The target is tRNA 2-thiouridine synthesizing protein A from Actinomycetes.

Target sequence: MERLPDGAHLLRGGDLGCARLLVLLRQEAKQLPEGAVVHLETSDPIAPIDLPAWCRITGHGYLGPVEDEGVPRYGVRLSPVAKATDPQFPWRVVG

Starting nanobody, numbered sequentially along the chain: QVQLVESGGGLVQAGGSLRLSCAASGSTSSIISEGWYRQAPGKERELVAAISNFGGNTYYADSVKGRFTISRDNAKNTVYLQMNSLKPEDTAVYYCAAKLFDTLETYWGQGTQVTVSS

Computed backbone of the complex, before any changes:
């Protein structure tokens, strides 16, 4: 995961849709400090609808659209008290 | 598993209006968001409008802002797309789509044709 000058972390989704990008984020976030800010880069047009839903369901913070380089980016703040999710299904809370 | 059934498509003159409906059945309580996509011949499918089941947030493509309105009737498990001031470039097959909590896949309806004539 790429580190940005402002201290945020960039996850480039490439061709991944929002759901698969969140599966990748779950794995990559294991290496991040508590409270890390991640910029999710994706061309998936549903991201501004599905990412806030994911944050509401899990307890992560949605920061909205952030500055990008031609492919939209969306900010999330990872919460140490967020609910755990299924490794394969990001909106499915476990427990 | 959900089934999505679109209706309300048809032929309309430019400047006219249509209302599309997308009735959902099955595991509808698992839906996190629903949207309308369209695909014109020779073009990629594009998201036109979407609505979240969490807080009612909406999205509109720039090409339809101010002309199209998405809304949801939770009692009927139905999402509507009110299309006003239609233009020939709105001609497409319109697809309803849903994203669920427990799948990576998007569920699609079979589509409804909208044709806007000059």
């Amino acid at each position: 995961m790429e580190r940005l000058p402002d201290g945020a972390h960039l996850l480039r989704g490439g061709d991944l849709g929002c759901a698969r990008l969140l599966v990748l984020l779950r794995q990559e976030a294991k290496q991040l400090p508590e409270g890390a800010v991640v910029h999710l880069e994706t061309s998936d047009p549903i991201a501004p609808i599905d990412l806030p839903a994911w944050c509401r369901i899990t307890g992560h913070g949605y920061l909205g659209p952030v500055e990008d380089e031609g492919v939209p980016r969306y900010g999330v703040r990872l919460s140490p008290v967020a609910k755990a999710t299924d490794p394969q299904f990001p909106w499915r809370v476990v427990g | 598993q959900v089934q999505l059934v679109e209706s309300g498509g048809g032929l309309v003159q430019a400047g006219g209006s249509l209302r599309l409906s997308c009735a959902a059945s099955g595991s509808t309580s698992s839906i996190i968001s629903e949207g309308w996509y369209r695909q014109a011949p020779g073009k990629e499918r594009e998201l036109v409008a979407a609505i979240s089941n969490f807080g009612g947030n909406t999205y509109y493509a720039d090409s339809v802002k101010g002309r199209f309105t998405i809304s949801r009737d939770n009692a009927k498990n139905t999402v509507y797309l009110q299309m006003n001031s239609l233009k020939p470039e709105d001609t497409a097959v319109y697809y309803c789509a849903a994203k669920l909590f427990d799948t990576l896949e998007t569920y699609w309806g079979q589509g409804t044709q909208v044709t806007v004539s000059s």

Every structure and effect described here is a computer prediction, not a measurement.

## Round 1: A50I

Is A50I expected to be affinity-enhancing or affinity-reducing? Expected to be strongly reducing. The binder's Ala50, in CDR2, only grazes target Ile46 and Ile49, and with isoleucine the model cannot place the binder reliably. There may be too little room for a branched side chain.

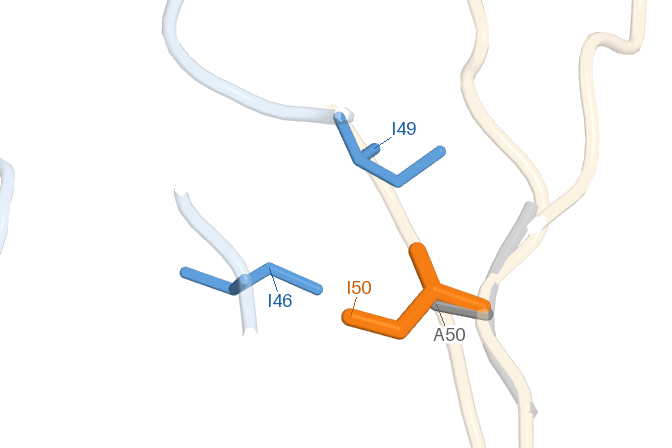
A50I, laid onto the parent's pose near Ile46 and Ile49, with the old side chain gray, the new one orange and target residues blue. Dashes in these pictures mark polar contacts in a single prediction; the text goes by what most predictions agree on, which may be fewer bonds.

## Round 2: I32T/T103I

What is the net effect on binding when the parent becomes the I32T/T103I variant? A large predicted loss. In the parent, Ile32 of CDR1 rests against target Trp91, while Thr103 of CDR3 brushes target Phe89. The variant finds no dependable pose. A smaller, more polar residue 32 may suit the tryptophan poorly, but either mutation could be responsible.

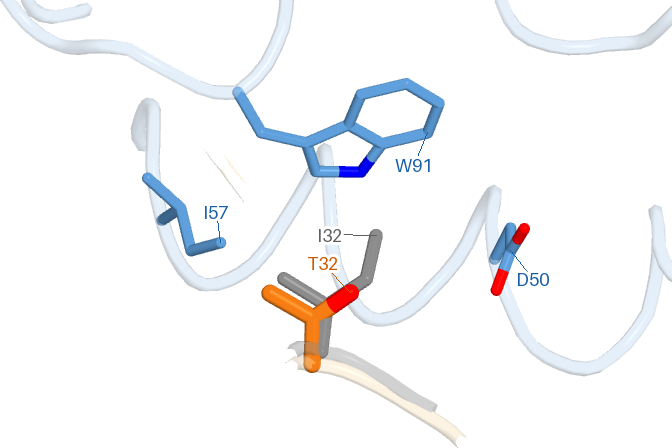
I32T, laid onto the parent's pose, with target Asp50, Ile57 and Trp91.

## Round 3: S33M/L104S

Does S33M/L104S retain, exceed or fall short of the parent's binding? It is predicted to fall far short. The parent's Ser33 hydrogen-bonds to target Asp50, and its Leu104 lies against target Ala19 and Arg20. The pair removes both a hydroxyl and a hydrophobic side chain, and the binder's placement becomes uncertain.

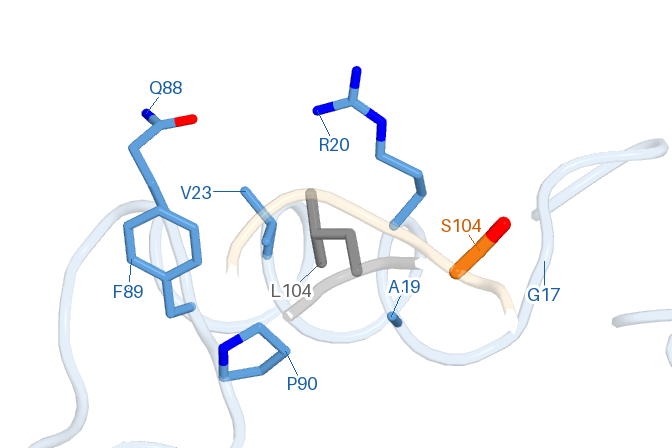
L104S, with target Ala19, Arg20 and Val23 among the surrounding residues.

## Round 4: K99S

Does K99S undermine what the parent already does well? No, it is predicted to build on it. Lys99 in CDR3 hardly reaches target Ala19 and Asp50, whereas Ser99 hydrogen-bonds to Asp50, and the binder's Leu104 picks up target Val23. A short hydroxyl seems to serve this carboxylate better than a long, flexible lysine, despite lysine's opposite charge. This variant becomes the parent.

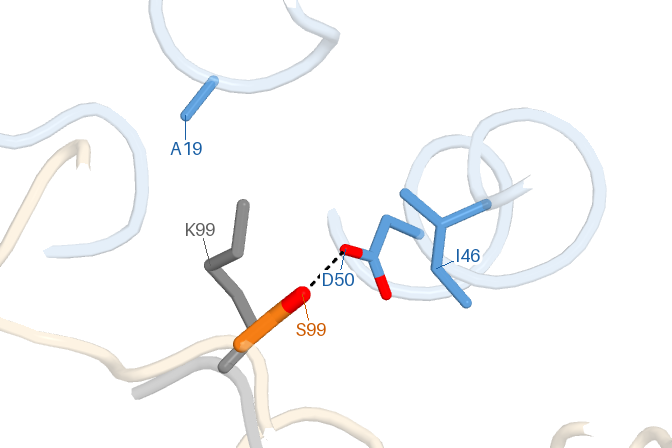
K99S, with target Ala19, Ile46 and Asp50.

## Round 5: N57E

What happens to binding when the binder carries N57E? Predicted binding deteriorates. Asparagine and glutamate at this CDR2 position both just skim target Ile49 and Pro52. The binder's Leu104 gains a backbone hydrogen bond to target Arg20 but loses Val23. These contacts offer no clear explanation.

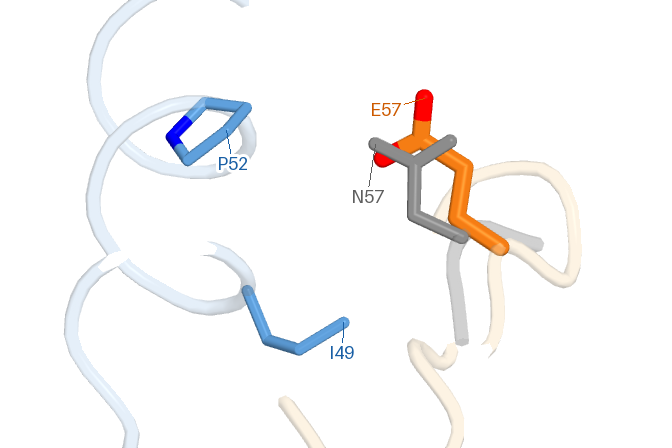
N57E, with target Ile49 and Pro52.

## Round 6: I32M

Is I32M expected to raise or lower affinity? Expected to do neither. Met32 leaves target Trp91 for Asp50 and Trp54. The binder's Leu104 trades target Arg20 and Pro90 for Leu22, and its Glu105 loses a salt bridge to Arg20. The new contacts may roughly offset the old, and the parent keeps Ile32.

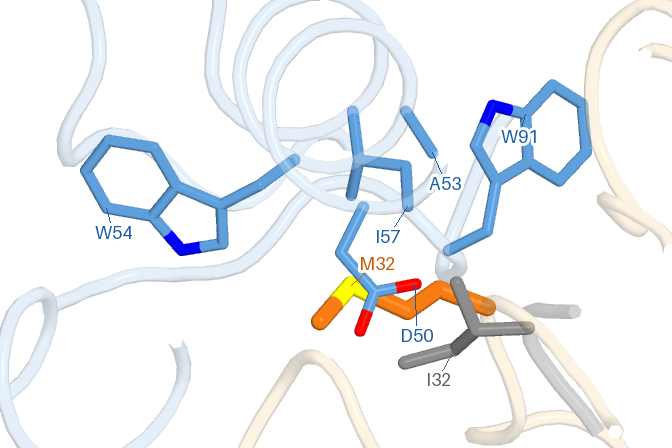
I32M, with target Asp50, Ala53, Trp54, Ile57 and Trp91.

## Round 7: F54Q

What is the net effect of F54Q on binding? A predicted loss. The binder's Phe54, in CDR2, covers Ala53, Arg56 and Ile57 on a target helix. Glutamine keeps Ala53 and Ile57 but misses Arg56, and the binder's Leu104 slips off target Val23. An aromatic ring probably covers this largely nonpolar patch better than an amide.

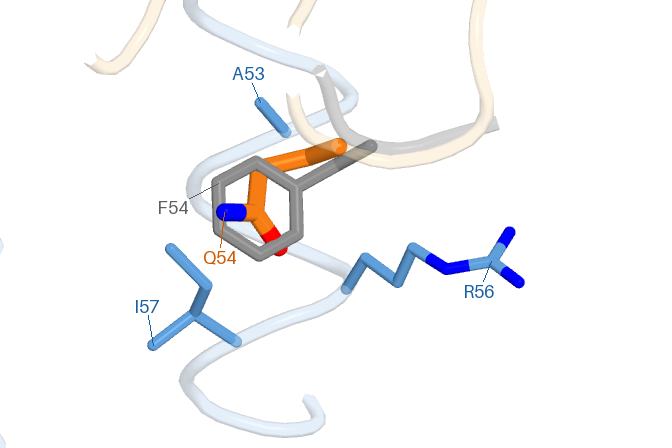
F54Q, with target Ala53, Arg56 and Ile57.

## Round 8: I32L/F101D

Does I32L/F101D retain, exceed or fall short of the parent's binding? It falls short in the prediction. Leu32 still meets target Trp91, as isoleucine does. Phe101 in CDR3 nestles against target Ile57 and Trp91, but Asp101 only grazes Phe89, Trp91 and Arg92, and the binder's Leu104 loses target Pro90. Losing the ring is the likelier cause, though neither mutation is tested alone.

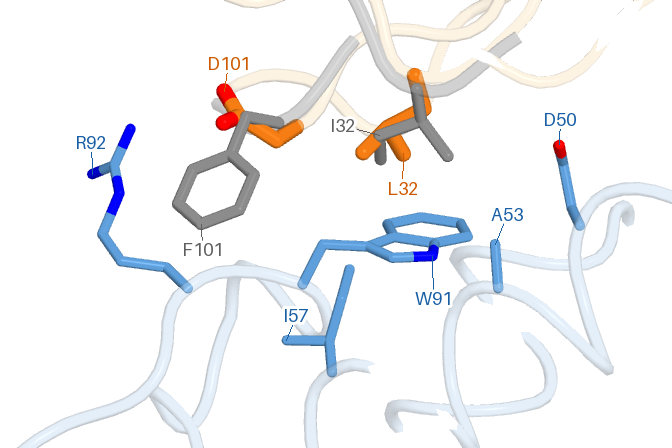
I32L/F101D, with target Ile57, Trp91 and Arg92 among the nearby residues.

## Round 9: S33D

Does S33D undermine the parent's strengths? Yes, severely, according to the model. Ser33's hydrogen bond to target Asp50 gives way to an aspartate that touches target Ile46 and sits close to Asp50's like charge. The binder's Ser99 also loses its bond to Asp50, and Leu104 leaves target Val23. Repulsion probably outweighs a new contact between the binder's Phe54 and target Trp91.

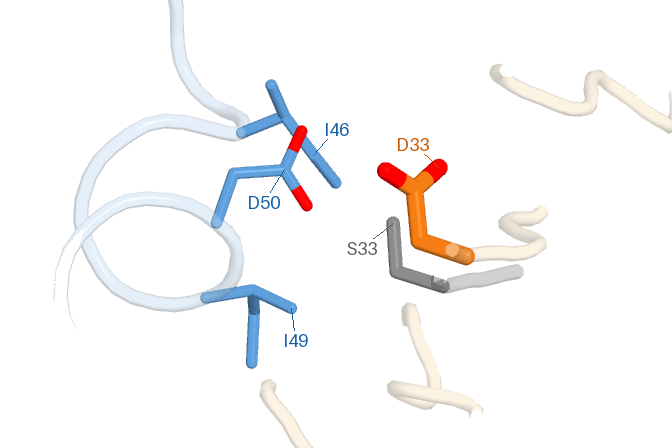
S33D, with target Ile46, Ile49 and Asp50.

## Round 10: S52T/T58G

What happens to binding with S52T/T58G? It is predicted to deteriorate sharply. In CDR2, Thr52 keeps serine's faint contact with target Ile49 and Ala53 and also brushes Arg56, while Gly58 gives up threonine's light touch on Ile49. The binder's Phe54 even gains target Trp91 and a backbone hydrogen bond to Arg56. The contacts do not explain the drop, though glycine may loosen the loop.

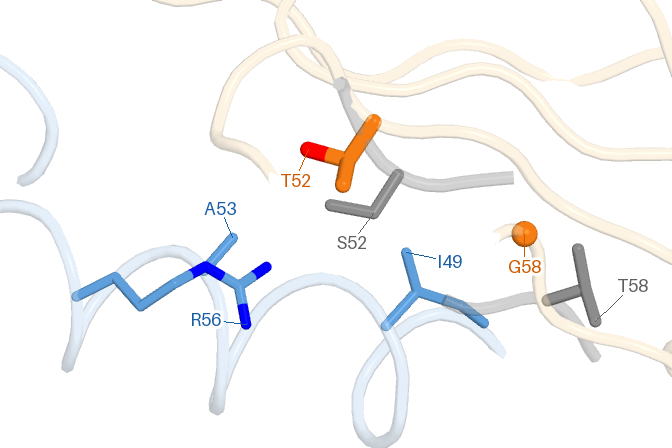
S52T/T58G, with target Ile49, Ala53 and Arg56.

## Round 11: S52I/S99E

Is S52I/S99E expected to enhance or reduce affinity? Expected to reduce it. The binder's Ile52 fits against target Ile49 and Ala53 more closely than serine, and its Ala50 now presses on Ile49. However, Glu99 touches target Ile46 and brings negative charge near Asp50, which loses its hydrogen bonds from binder positions 33 and 99. Leu104 also leaves target Val23. The echo of S33D suggests repulsion, without isolating it.

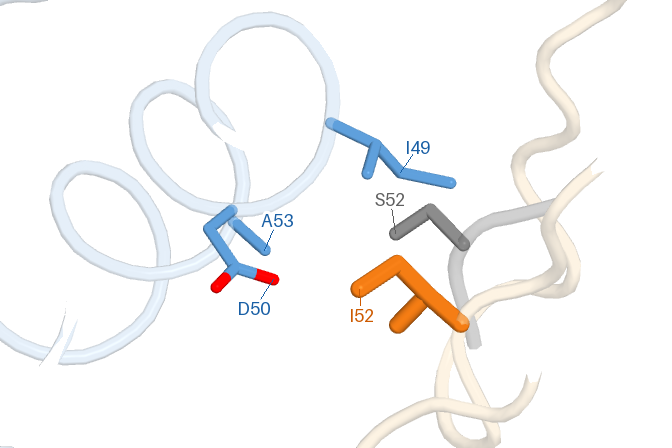
S52I, with target Ile49, Asp50 and Ala53.

## Round 12: A50P/I51L

What is the net effect of A50P/I51L on binding? A large computed loss. The binder's Pro50 sits closer against target Ile49 than alanine does, while Leu51, like isoleucine, only skims it. Framework Tyr37 takes over target Pro45 and Ile46 from the binder's Leu47, hydrogen-bonding to Pro45's backbone, and Tyr59 loses target Ile49. Proline may distort the strand leading into CDR2.

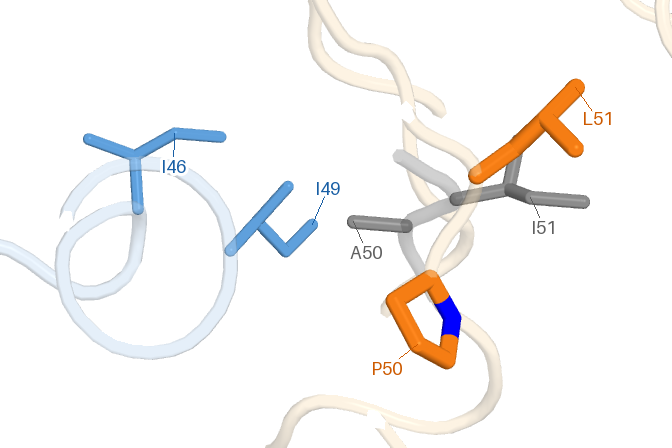
A50P/I51L, with target Ile46 and Ile49.

## Round 13: T106R

Does T106R retain, exceed or fall short of the parent's binding? It is predicted to exceed it. Thr106 in CDR3 has no lasting contact with the target, but arginine reaches target Asp44 and forms a salt bridge. That charge pairing apparently outweighs the binder's Leu104 losing target Val23 and Pro90. The mutation joins K99S in the parent.

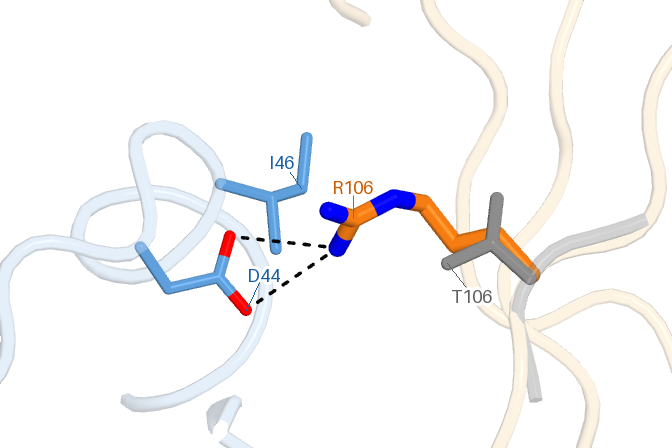
T106R, with target Asp44 and Ile46.

## Round 14: T103I/L104Y

Does T103I/L104Y undermine what the parent does well? No, the model has it building on that. Ile103, like threonine, merely brushes target Ala19 and Phe89. Where Leu104 meets target Ala19 and Arg20, Tyr104 lies against Arg20, Gln88 and Phe89 and hydrogen-bonds to Gln88's backbone. The binder's Phe54 loses target Arg56. Tyrosine's ring and hydroxyl plausibly drive the gain, but the mutations are not separated, and both are carried forward.

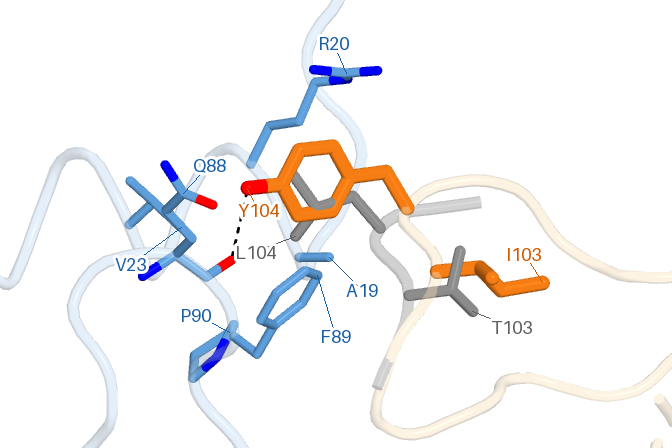
T103I/L104Y, with target Ala19, Arg20, Gln88 and Phe89 among the nearby residues.

## Round 15: I32M/F54Q

What happens to binding when the binder carries I32M/F54Q? Modelled binding deteriorates greatly. Met32 moves from target Trp91 to Asp50, Ala53 and Trp54, and the binder's Gln54 meets target Arg56 instead of Ala53 and Ile57. The binder's Asn57 and Tyr59 pick up target Ile49 and Pro45 respectively, but its Asp102 loses a salt bridge to target Arg92. Giving up the original hydrophobic contacts may shift the whole fit.

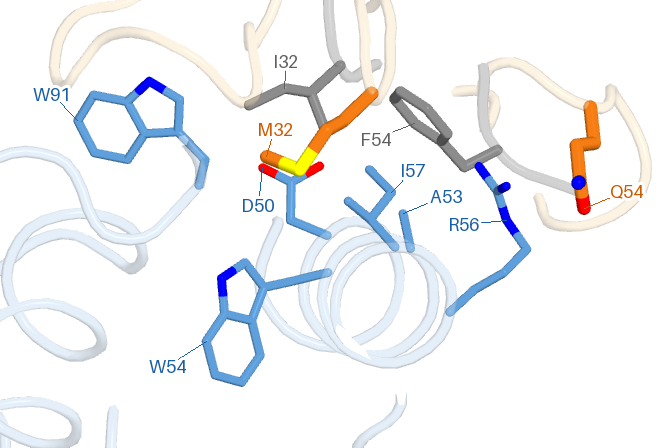
I32M/F54Q, with target Asp50, Ala53, Trp54, Arg56, Ile57 and Trp91.

## Round 16: I32M

Is I32M alone expected to enhance or reduce this parent's affinity? Expected to reduce it greatly. Met32 leaves target Trp91 for Asp50 and Ala53. The binder's Phe54 regains target Arg56, but CDR3 loses the Asp102 and Glu105 salt bridges to target Arg92 and Arg20, and Tyr104's hydrogen bond to target Gln88. Methionine alone could therefore account for round 15. It is neutral in round 6, so its cost seems to depend on the CDR3 around it.

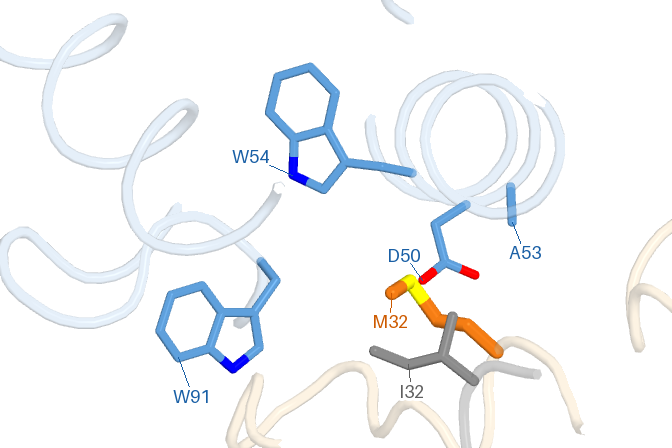
I32M, with target Asp50, Ala53, Trp54 and Trp91.

## Round 17: G55P/Y104T

What is the net effect of G55P/Y104T on binding? A large predicted loss. Gly55 in CDR2 grazes target Arg56, and proline makes no lasting contact. Thr104 loses tyrosine's close fit and hydrogen bond, only skimming target Ala19, Arg20, Gln88, Phe89 and Pro90. The missing ring, a stiffened CDR2 or both could be responsible.

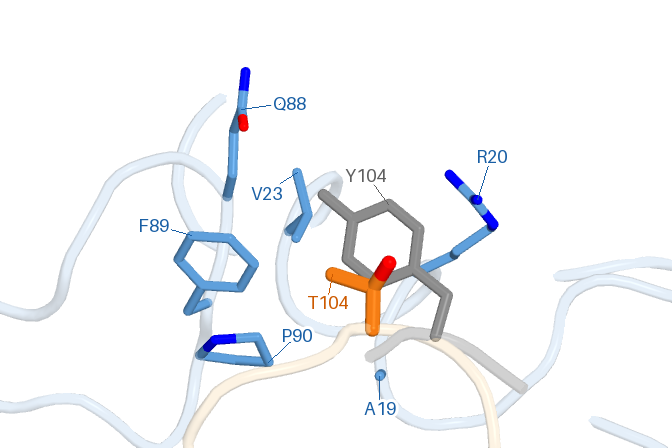
G55P/Y104T seen at position 104, with target Arg20, Gln88 and Phe89 among its neighbors.

## What does this target want from a binder?

The best design is the round 14 variant, K99S/T103I/L104Y/T106R. It has a confidently modelled interface and is predicted to bind far better than the starting nanobody.

Final sequence: QVQLVESGGGLVQAGGSLRLSCAASGSTSSIISEGWYRQAPGKERELVAAISNFGGNTYYADSVKGRFTISRDNAKNTVYLQMNSLKPEDTAVYYCAASLFDIYERYWGQGTQVTVSS

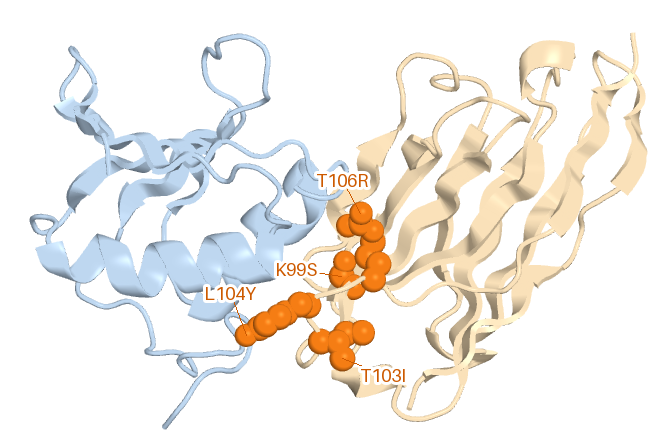
The final complex, with the target pale blue, the binder pale orange and the side chains that differ from the start as orange spheres.

The predictions favor small hydroxyl side chains at binder positions 33 and 99, hydrogen-bonding to target Asp50. Around them, they favor hydrophobic cover: the binder's Ile32 and Phe101 against target Trp91, Phe54 against Ala53 and Ile57, Leu47 against Pro45 and Ile46, and Tyr59 against Pro48 and Ile49.

In CDR3, they favor Tyr104, introduced alongside Ile103, against target Arg20, Gln88 and Phe89. Complementary charges complete the interface, with the binder's Asp102, Glu105 and Arg106 paired with target Arg92, Arg20 and Asp44 respectively.

They disfavor acidic side chains near target Asp50, isoleucine at binder position 50, and methionine at 32 with the final CDR3. Variants with polar replacements for the rings at 54, 101 or 104, or with proline or glycine introduced into CDR2, also fare poorly, although most of these carry a second mutation that may share the blame.